Edits to an antibody Fv modelled against an AlpA family transcriptional regulator

The site on this target posed a problem of mixed chemistry. Aliphatic side chains, which favor burial, lay among charged and hydroxyl-bearing groups, which are costly to remove from water unless given a partner. The target was an AlpA family transcriptional regulator from Roseobacteraceae, possibly a single domain of it, and the binder was an antibody Fv.

Target sequence: MPDVPKLISVKETANLLSVSRATLYRIQKRDPRFPEPLHLSPGCVRWRADQISAYIKVLTPAEKCTEAD

Starting design: VH: QVQLVQSGAEVKKPGASVKVSCRASGYTSPIQYFSWVRQAPGQGLEWMGWILTFLGITDYSQKLQGRVTMTTDTSTNTVYMELRTLQSDDTAVYYCARIKSYMILLRLILGIDVWGQGTTVTVSS VL: DVVMTQSPLSLPVTLGQPASISCRSSQSLRLSEDNTLLNWFQQGPGQSPRRLIYKASNRASGVPDRFSGSGSGTDFTLKISRVEAEDVGVYYCMQNLLSPHTFGGGTKVEIK

The two are predicted to dock like this:
């Protein structure tokens, strides 16, 4: 069985990042760590869901609660 | 404990700009999200957008896109909201809020957990 | 945008009696079986909002157990089992599943 990565649309990617589509394109342009899209055909842009998940982990801080907090 | 302290009230003429500050204390993490929410007199709450202070990434409501800018000063742990080309219907109390971020099923979730005291902005001629 | 509709707009209550506030979303807020992204805030007179409930049914830290949230994918309820004087104010639901995050119109709770 082939192991096929899940590909997600522009809309799905923006939803995963909790941003508007306009903001998604600004992030892509500003942050070189943002995953490169796959251009499957003219006008068909997708991202690998696993790469977007890895990027989201950068946006989610690993907080340590102080006991004084 | 997280505390958010905002700058004082502002009175502005139509066409002017206002810049509201929000200083956060009680944080130990360099990655922080903040939202701005406003409330016109006698009205409900309206989301304006959020900023991630570490990367300067913002997401603005479409209604305010082009008139609003959110920025940070990480040296003082302060976020700013600037609203340009003010009109009378921009009269409101402006709140900053801390966003707690986490991931559920590969999705970034941004939830408001702490609010500032609010800043009254009055736009009148 | 996800439209959030609250009812009633005004809720006069008697001290010590239960109260119930409804919120309906224009689309499902259910992300997964245990994760429905609906929040409740309370705003006392002249005060900033404070968080009551997150993920539909989880009380925020320091919120009395007389507050409870429930609901399905589009229909939500905030209940106060016994209203106290400090519970007056405006209550807002809010969804944080999709950008832009959106609030309900509010429900004003006041003592009769």
């Amino acid at each position: 069985m082939p192991d096929v990565p899940k590909l997600i649309s522009v809309k799905e990617t923006a939803n995963l990042l909790s941003v508007s589509r306009a903001t998604l394109y600004r992030i892509q342009k500003r942050d070189p760590r943002f995953p490169e899209p796959l251009h499957l055909s003219p006008g068909c842009v997708r991202w690998r869901a696993d790469q977007i998940s890895a990027y989201i982990k950068v946006l989610t801080p690993a907080e340590k609660c102080t006991e004084a907090d | 404990q997280v505390q958010l302290v905002q700058s004082g009230a502002e009175v502005k003429k139509p066409g002017a700009s206002v810049k509201v500050s929000c200083r956060a204390s009680g944080y130990t993490s360099p990655i922080q999200y903040f939202s701005w929410v406003r409330q016109a007199p006698g009205q409900g709450l309206e989301w304006m957008g959020w900023i991630l202070t570490f990367l300067g990434i913002t997401d603005y409501s479409q209604k305010l896109q082009g008139r609003v800018t959110m920025t940070t000063d990480t040296s003082t742990n302060t976020v700013y909201m600037e609203l340009r080309t003010l009109q009378s219907d921009d009269t409101a109390v402006y709140y900053c809020a801390r966003i707690k971020s986490y991931m559920i099923l590969l999705r970034l979730i941004l939830g408001i957990d702490v609010w500032g005291q609010g800043t009254t902005v009055t736009v009148s001629s | 945008d996800v439209v959030m509709t609250q009812s009633p707009l005004s809720l006069p209550v008697t001290l010590g009696q239960p109260a119930s506030i409804s919120c309906r979303s224009s689309q499902s807020l259910r992300l997964s079986e245990d994760n429905t992204l609906l929040n409740w805030f309370q705003q006392g007179p002249g005060q900033s909002p404070r968080r009551l409930i997150y993920k539909a049914s989880n009380r925020a830290s320091g919120v009395p157990d007389r507050f409870s949230g429930s609901g399905s994918g589009t229909d939500f309820t905030l209940k106060i089992s016994r209203v106290e004087a400090e519970d007056v104010g405006v209550y807002y639901c809010m969804q944080n599943l999709l950008s832009p995050h959106t609030f309900g119109g509010g429900t004003k709770v006041e003592i009769k």

All structures and changes in binding were computed from modelled interfaces, and none was measured. Residues were numbered sequentially along each chain, without an antibody numbering scheme. Each trial was made on, and compared with, the best design so far, called the baseline. The first baseline was the starting design, which could not be placed on the target with confidence.

Trial 1. At first pass, heavy-chain M103L seemed neutral for predicted binding. The CDR-H3 methionine had no reliable placement, whereas the leucine rested against target K57, whose long aliphatic stem can accommodate a nonpolar neighbor. This exchange between similar hydrophobic residues brought no net gain, and the baseline was unchanged.

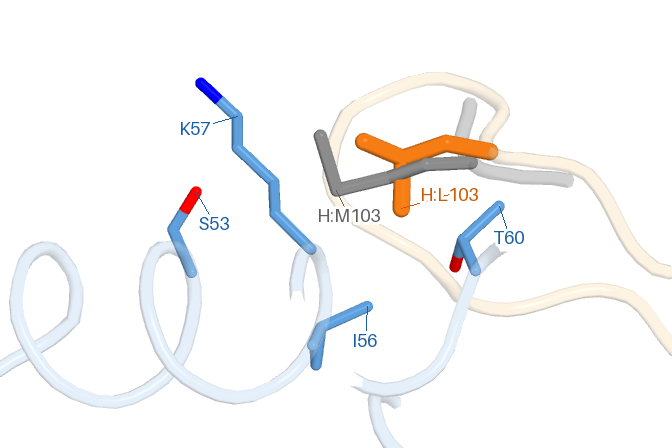
Heavy-chain M103L near target S53, I56, K57 and T60, with the old side chain in gray, the new one in orange and target residues in blue. Dashes in these pictures mark polar contacts in a single prediction; only those that persist from model to model count as bonds in the text.

Trial 2. The next edits were heavy-chain R107L + light-chain L98V. They were predicted to hurt binding and were discarded. The first removed a charge from CDR-H3 and the second shortened a CDR-L3 side chain. Neither design had a dependable pose, so contacts could not explain the loss, and neither edit could be singled out.

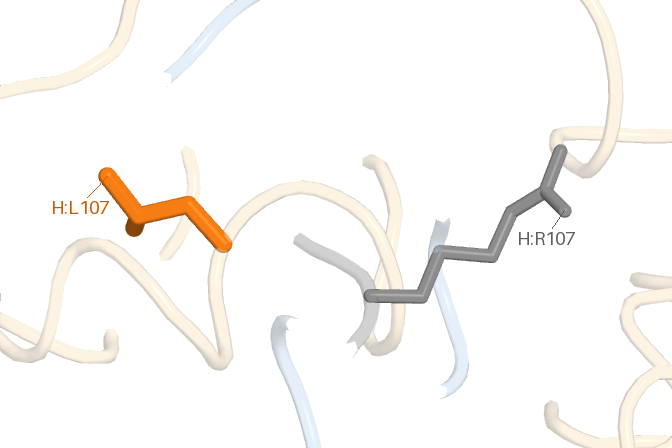
Heavy-chain R107L, with the old binder laid onto the new pose and no target residue close enough to draw.

Trial 3. Predicted binding after heavy-chain S29E remained comparable. A carboxylate replaced a small hydroxyl group in CDR-H1, but the complex stayed too uncertain to assign a partner to either residue. The serine was retained.

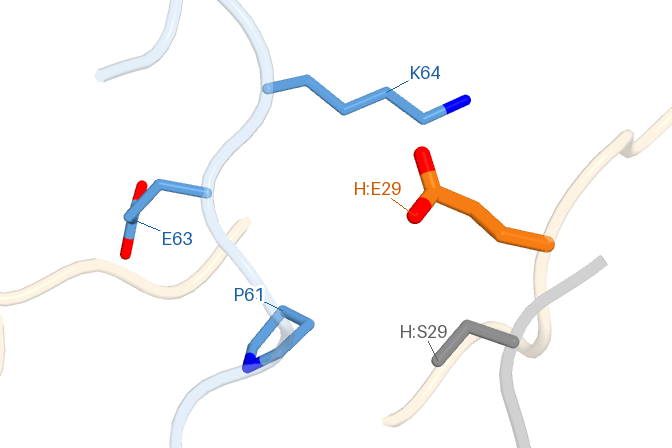
Heavy-chain S29E near target P61, E63 and K64.

Trial 4. Heavy-chain M103K appeared to weaken predicted binding, and no credible pose emerged. Because leucine had been tolerated here, the result suggested that this CDR-H3 position suited an uncharged, hydrophobic chain better than one ending in an amine. The methionine stayed.

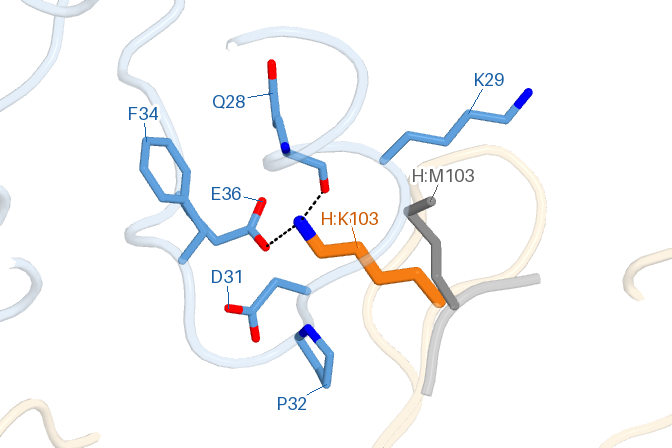
Heavy-chain M103K, with the old binder laid onto the new pose, near target Q28, K29, D31, P32, F34 and E36.

Trial 5. Heavy-chain R107F was tested alone. It was computed to impair binding and was not kept. Phenylalanine supplied a flat nonpolar face in CDR-H3 at the expense of arginine's charge and hydrogen-bond donors. With the binder's placement still unresolved, no particular contact could account for the decline.

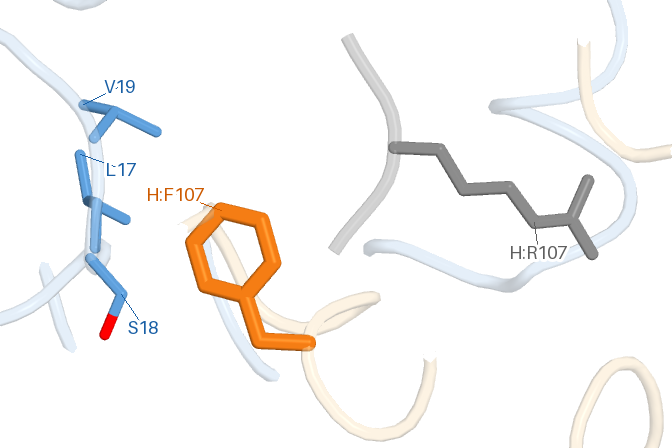
Heavy-chain R107F, with the old binder laid onto the new pose, near target L17, S18 and V19.

Trial 6. Modelled binding after heavy-chain L55Y + R107F deteriorated. Adding a bulky phenol in CDR-H2 neither rescued the phenylalanine variant nor settled the pose. Since R107F was already unfavorable alone, little could be inferred about the tyrosine, and the starting design remained the baseline.

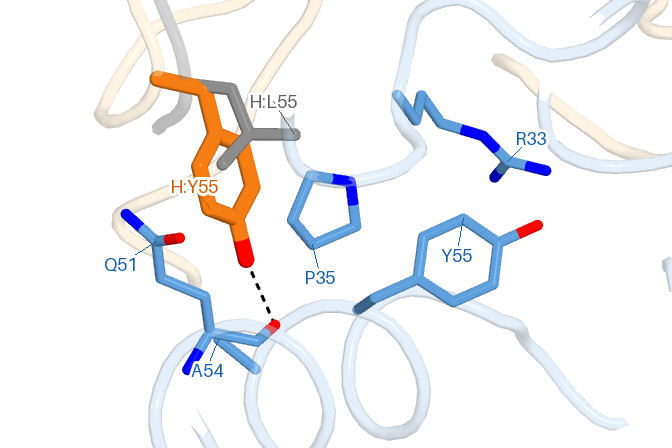
Heavy-chain L55Y, with the old binder laid onto the new pose, near target R33, P35, Q51, A54 and Y55.

Trial 7. Heavy-chain G111R seemed to help predicted binding. Where the CDR-H3 glycine had no assignable contacts, the arginine formed a salt bridge with target D69 and a hydrogen bond to the backbone of target E67. A long cationic side chain complemented this acidic C-terminal tail and may have helped to orient the binder. The variant became the baseline.

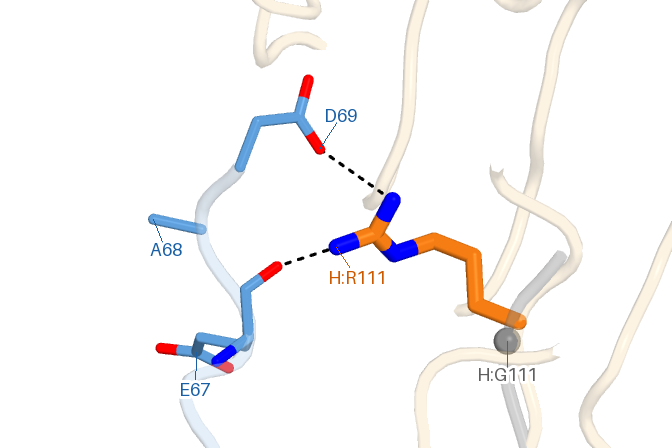
Heavy-chain G111R near target E67, A68 and D69.

Trial 8. Heavy-chain L55I + T58G + R107Y were combined with light-chain H101R. The set was predicted to improve binding and was carried forward. In CDR-H2, heavy-chain L55 had only grazed target R33, V58 and L59, whereas the isoleucine packed against target I27 and D31. Heavy-chain T58 had brushed target T23, and the glycine instead hydrogen-bonded through its backbone to target R26, perhaps because losing the side chain allowed a closer approach. Heavy-chain Y107 kept the arginine's packing on target N15 and L16 but lost its hydrogen bond to the N15 backbone. In CDR-L3, light-chain R101 turned the histidine's marginal contact with target S18 into a hydrogen bond.

Unedited residues also shifted. Heavy-chain W50 traded packing on target V19 for a hydrogen bond to the target S18 backbone, and light-chain S99 also left V19. Heavy-chain F54 settled against target R33, and the heavy-chain G56 backbone bonded to target R30. The gain may have reflected better-matched polar groups across the site, but no single edit could be credited.

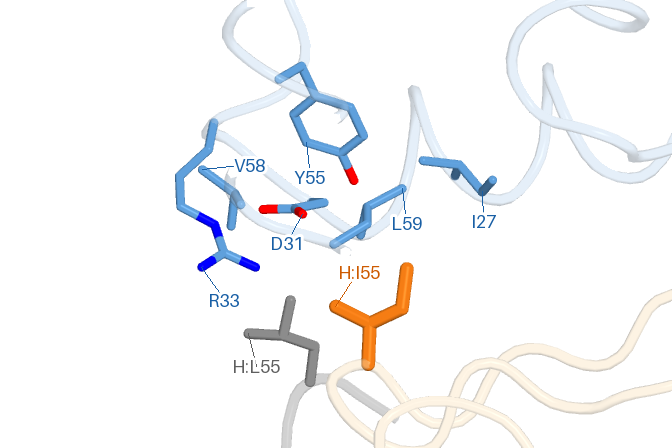
Heavy-chain L55I near target I27, D31, R33, Y55, V58 and L59.

Trial 9. Computed binding after heavy-chain I31T + F54L improved. In CDR-H1, the isoleucine had made no persistent contact, and the threonine lightly touched target P61. In CDR-H2, the phenylalanine had lain against target R33 and V58, while the leucine lay against target V58 and L59. This more uniformly aliphatic pairing may have outweighed the loss of the bond between heavy-chain G56 and target R30, although the edits were not separated. Both entered the baseline.

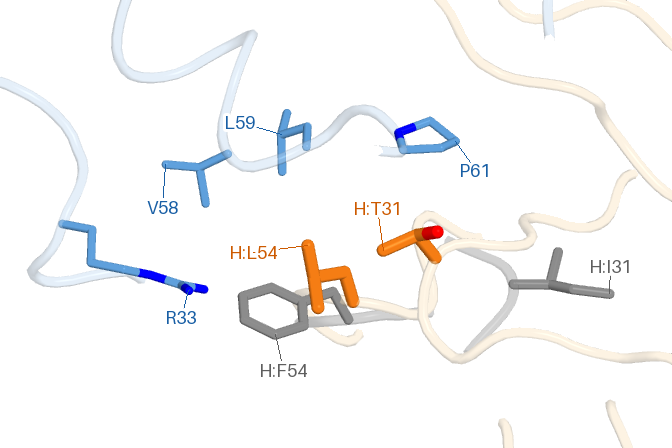
Heavy-chain F54L + I31T near target R33, V58, L59 and P61.

Trial 10. Light-chain A60H appeared to leave predicted binding about the same. The CDR-L2 alanine had scarcely reached target D69, whereas the histidine packed against it and formed a hydrogen bond. Light-chain Y54 also gained packing on target E67. Contacts with a probably mobile, well-solvated tail may have repaid little more than the cost of displacing water. The edit was not adopted.

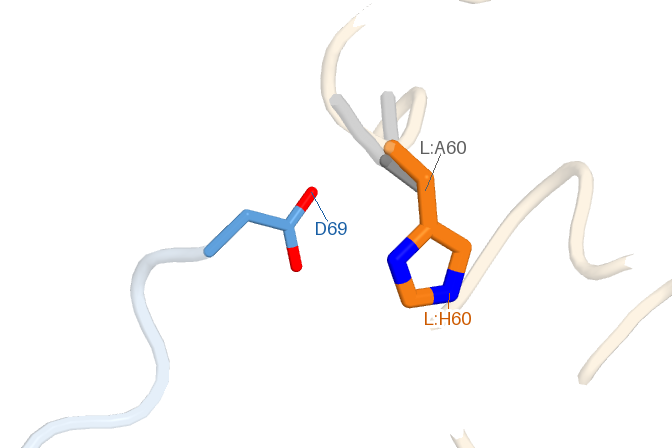
Light-chain A60H near target D69.

Trial 11. Heavy-chain S101A came next. It was predicted to strengthen binding and joined the baseline. The CDR-H3 serine had skimmed target L59, T60 and P61, and the alanine kept only a faint contact with P61. The contacts therefore did not explain the gain. Removing a hydroxyl group that lacked a target partner near a largely nonpolar surface was one possible cause.

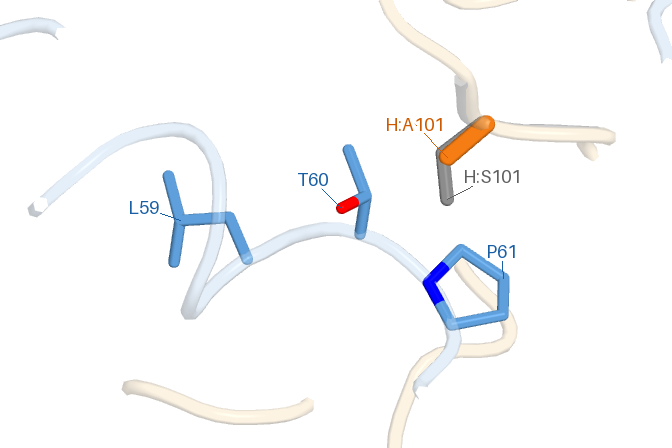
Heavy-chain S101A near target L59, T60 and P61.

Trial 12. Predicted binding after heavy-chain I55Y deteriorated sharply. The isoleucine had packed against target I27, and with tyrosine the complex no longer had a reliable pose. Leucine and isoleucine had both been accommodated at this CDR-H2 position, while both tyrosine variants had fared poorly, suggesting too little room for a large polar ring. The isoleucine was kept.

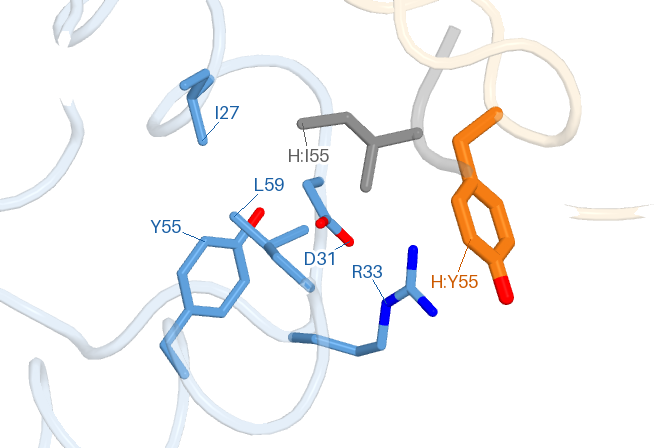
Heavy-chain I55Y, with the variant laid onto the earlier pose, near target I27, D31, R33, Y55 and L59.

Trial 13. Heavy-chain I57R + L106M + L108I with light-chain A60S seemed to hurt predicted binding severely. Heavy-chain I57 had packed against target R26, I27 and R30, and heavy-chain L106 against target L16. Heavy-chain L108 had contacted target L17 and I56 while its backbone hydrogen-bonded to target S18 and the L16 backbone. Light-chain A60 had only skirted target D69. The variant could not be positioned with confidence. An arginine beside the target's arginines might have been repelled, and a β-branched isoleucine might have disturbed the backbone pairing, but neither cause was isolated. The set was rejected.

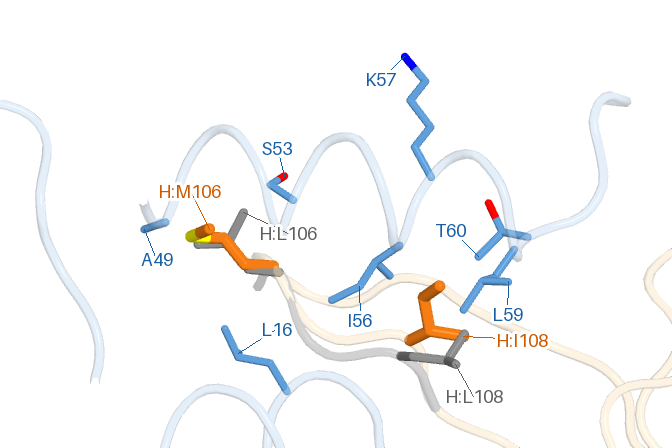
Heavy-chain L108I + L106M, with the variant laid onto the earlier pose, near target L16, A49, S53, I56, K57, L59 and T60.

Trial 14. Heavy-chain Y33W + L108F were joined with light-chain L98Y + S99T. They were computed to hurt binding greatly, and the baseline stood. Heavy-chain Y33 in CDR-H1 had packed against target L59 and hydrogen-bonded to its backbone, and heavy-chain L108 had held the contacts just described. In CDR-L3, light-chain L98 and S99 had rested on target N15 and V19, respectively. No trustworthy pose remained. Every edit enlarged a contacting side chain, and tryptophan also removed the phenolic hydroxyl, so crowding or a lost hydrogen bond was plausible, though no individual edit could be blamed.

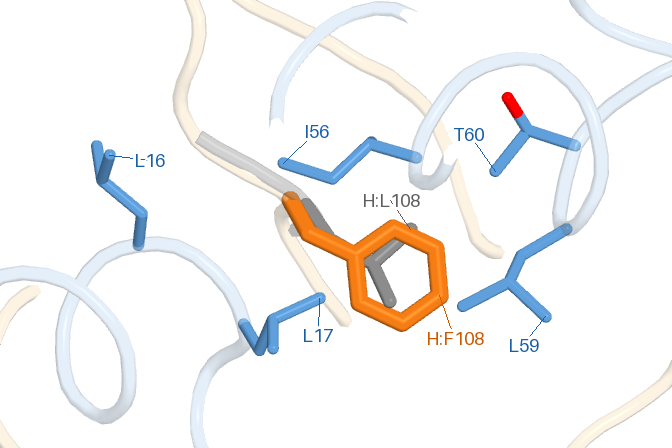
Heavy-chain L108F near target L16, L17, I56, L59 and T60.

Trial 15. Modelled binding after the reversion heavy-chain R111G remained comparable. By this stage the arginine made only glancing contact with target D69, and the glycine made no lasting contact. Light-chain Y54 gained packing on target A68, and light-chain S99 on target S18. The arginine that had helped in trial 7 had apparently become dispensable as the rest of the interface developed. The baseline nevertheless retained it.

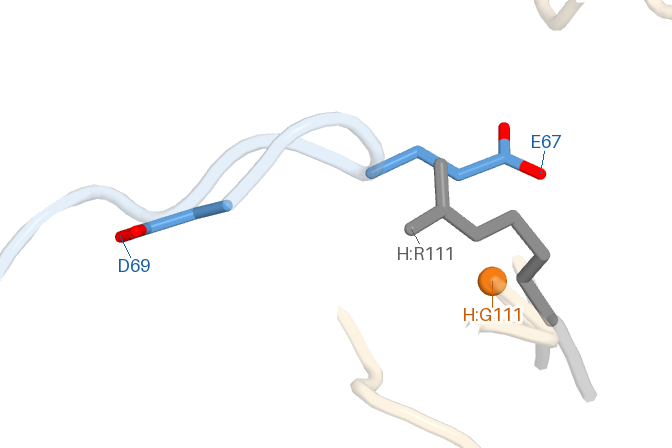
Heavy-chain R111G near target E67 and D69.

The best design overall was that of trial 11, carrying heavy-chain I31T + F54L + L55I + T58G + S101A + R107Y + G111R and light-chain H101R. Its predicted binding was far better than that of the start, and its interface was modelled with moderate confidence.

Final design: VH: QVQLVQSGAEVKKPGASVKVSCRASGYTSPTQYFSWVRQAPGQGLEWMGWILTLIGIGDYSQKLQGRVTMTTDTSTNTVYMELRTLQSDDTAVYYCARIKAYMILLYLILRIDVWGQGTTVTVSS VL: DVVMTQSPLSLPVTLGQPASISCRSSQSLRLSEDNTLLNWFQQGPGQSPRRLIYKASNRASGVPDRFSGSGSGTDFTLKISRVEAEDVGVYYCMQNLLSPRTFGGGTKVEIK

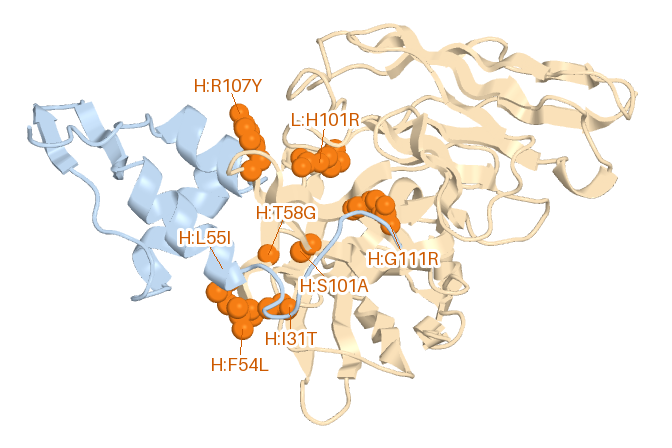
The final complex, with the target in pale blue, the binder in pale orange and side chains that differ from the start as orange spheres.

For this target, the predictions favored medium-sized hydrophobic side chains against the helices. Heavy-chain L54, I55 and I57 covered target V58, L59, I27 and the neighboring arginines, while heavy-chain M103, L106 and L108 covered target L16, L17, I56 and K57. Tyrosines served at heavy-chain position 33, bonding to the target L59 backbone, and at position 107, against target N15 and L16. Well-placed polar groups completed the interface: the heavy-chain L108 backbone met target L16 and S18, light-chain R101 met target S18, heavy-chain D59 met target S20 and T23, and the heavy-chain G58 backbone met target R26. Alanine was preferred to serine at heavy-chain position 101. Light-chain R51 paired with target D69, but further contacts with that acidic tail added little once the interface had formed.

The predictions disfavored tyrosine at heavy-chain position 55 and, in the starting background, lysine at 103 and phenylalanine at 107. On the weaker evidence of combined edits, they also argued against a positive charge facing target R26 and R30, against replacing heavy-chain L108, and against enlarging several packed side chains at once.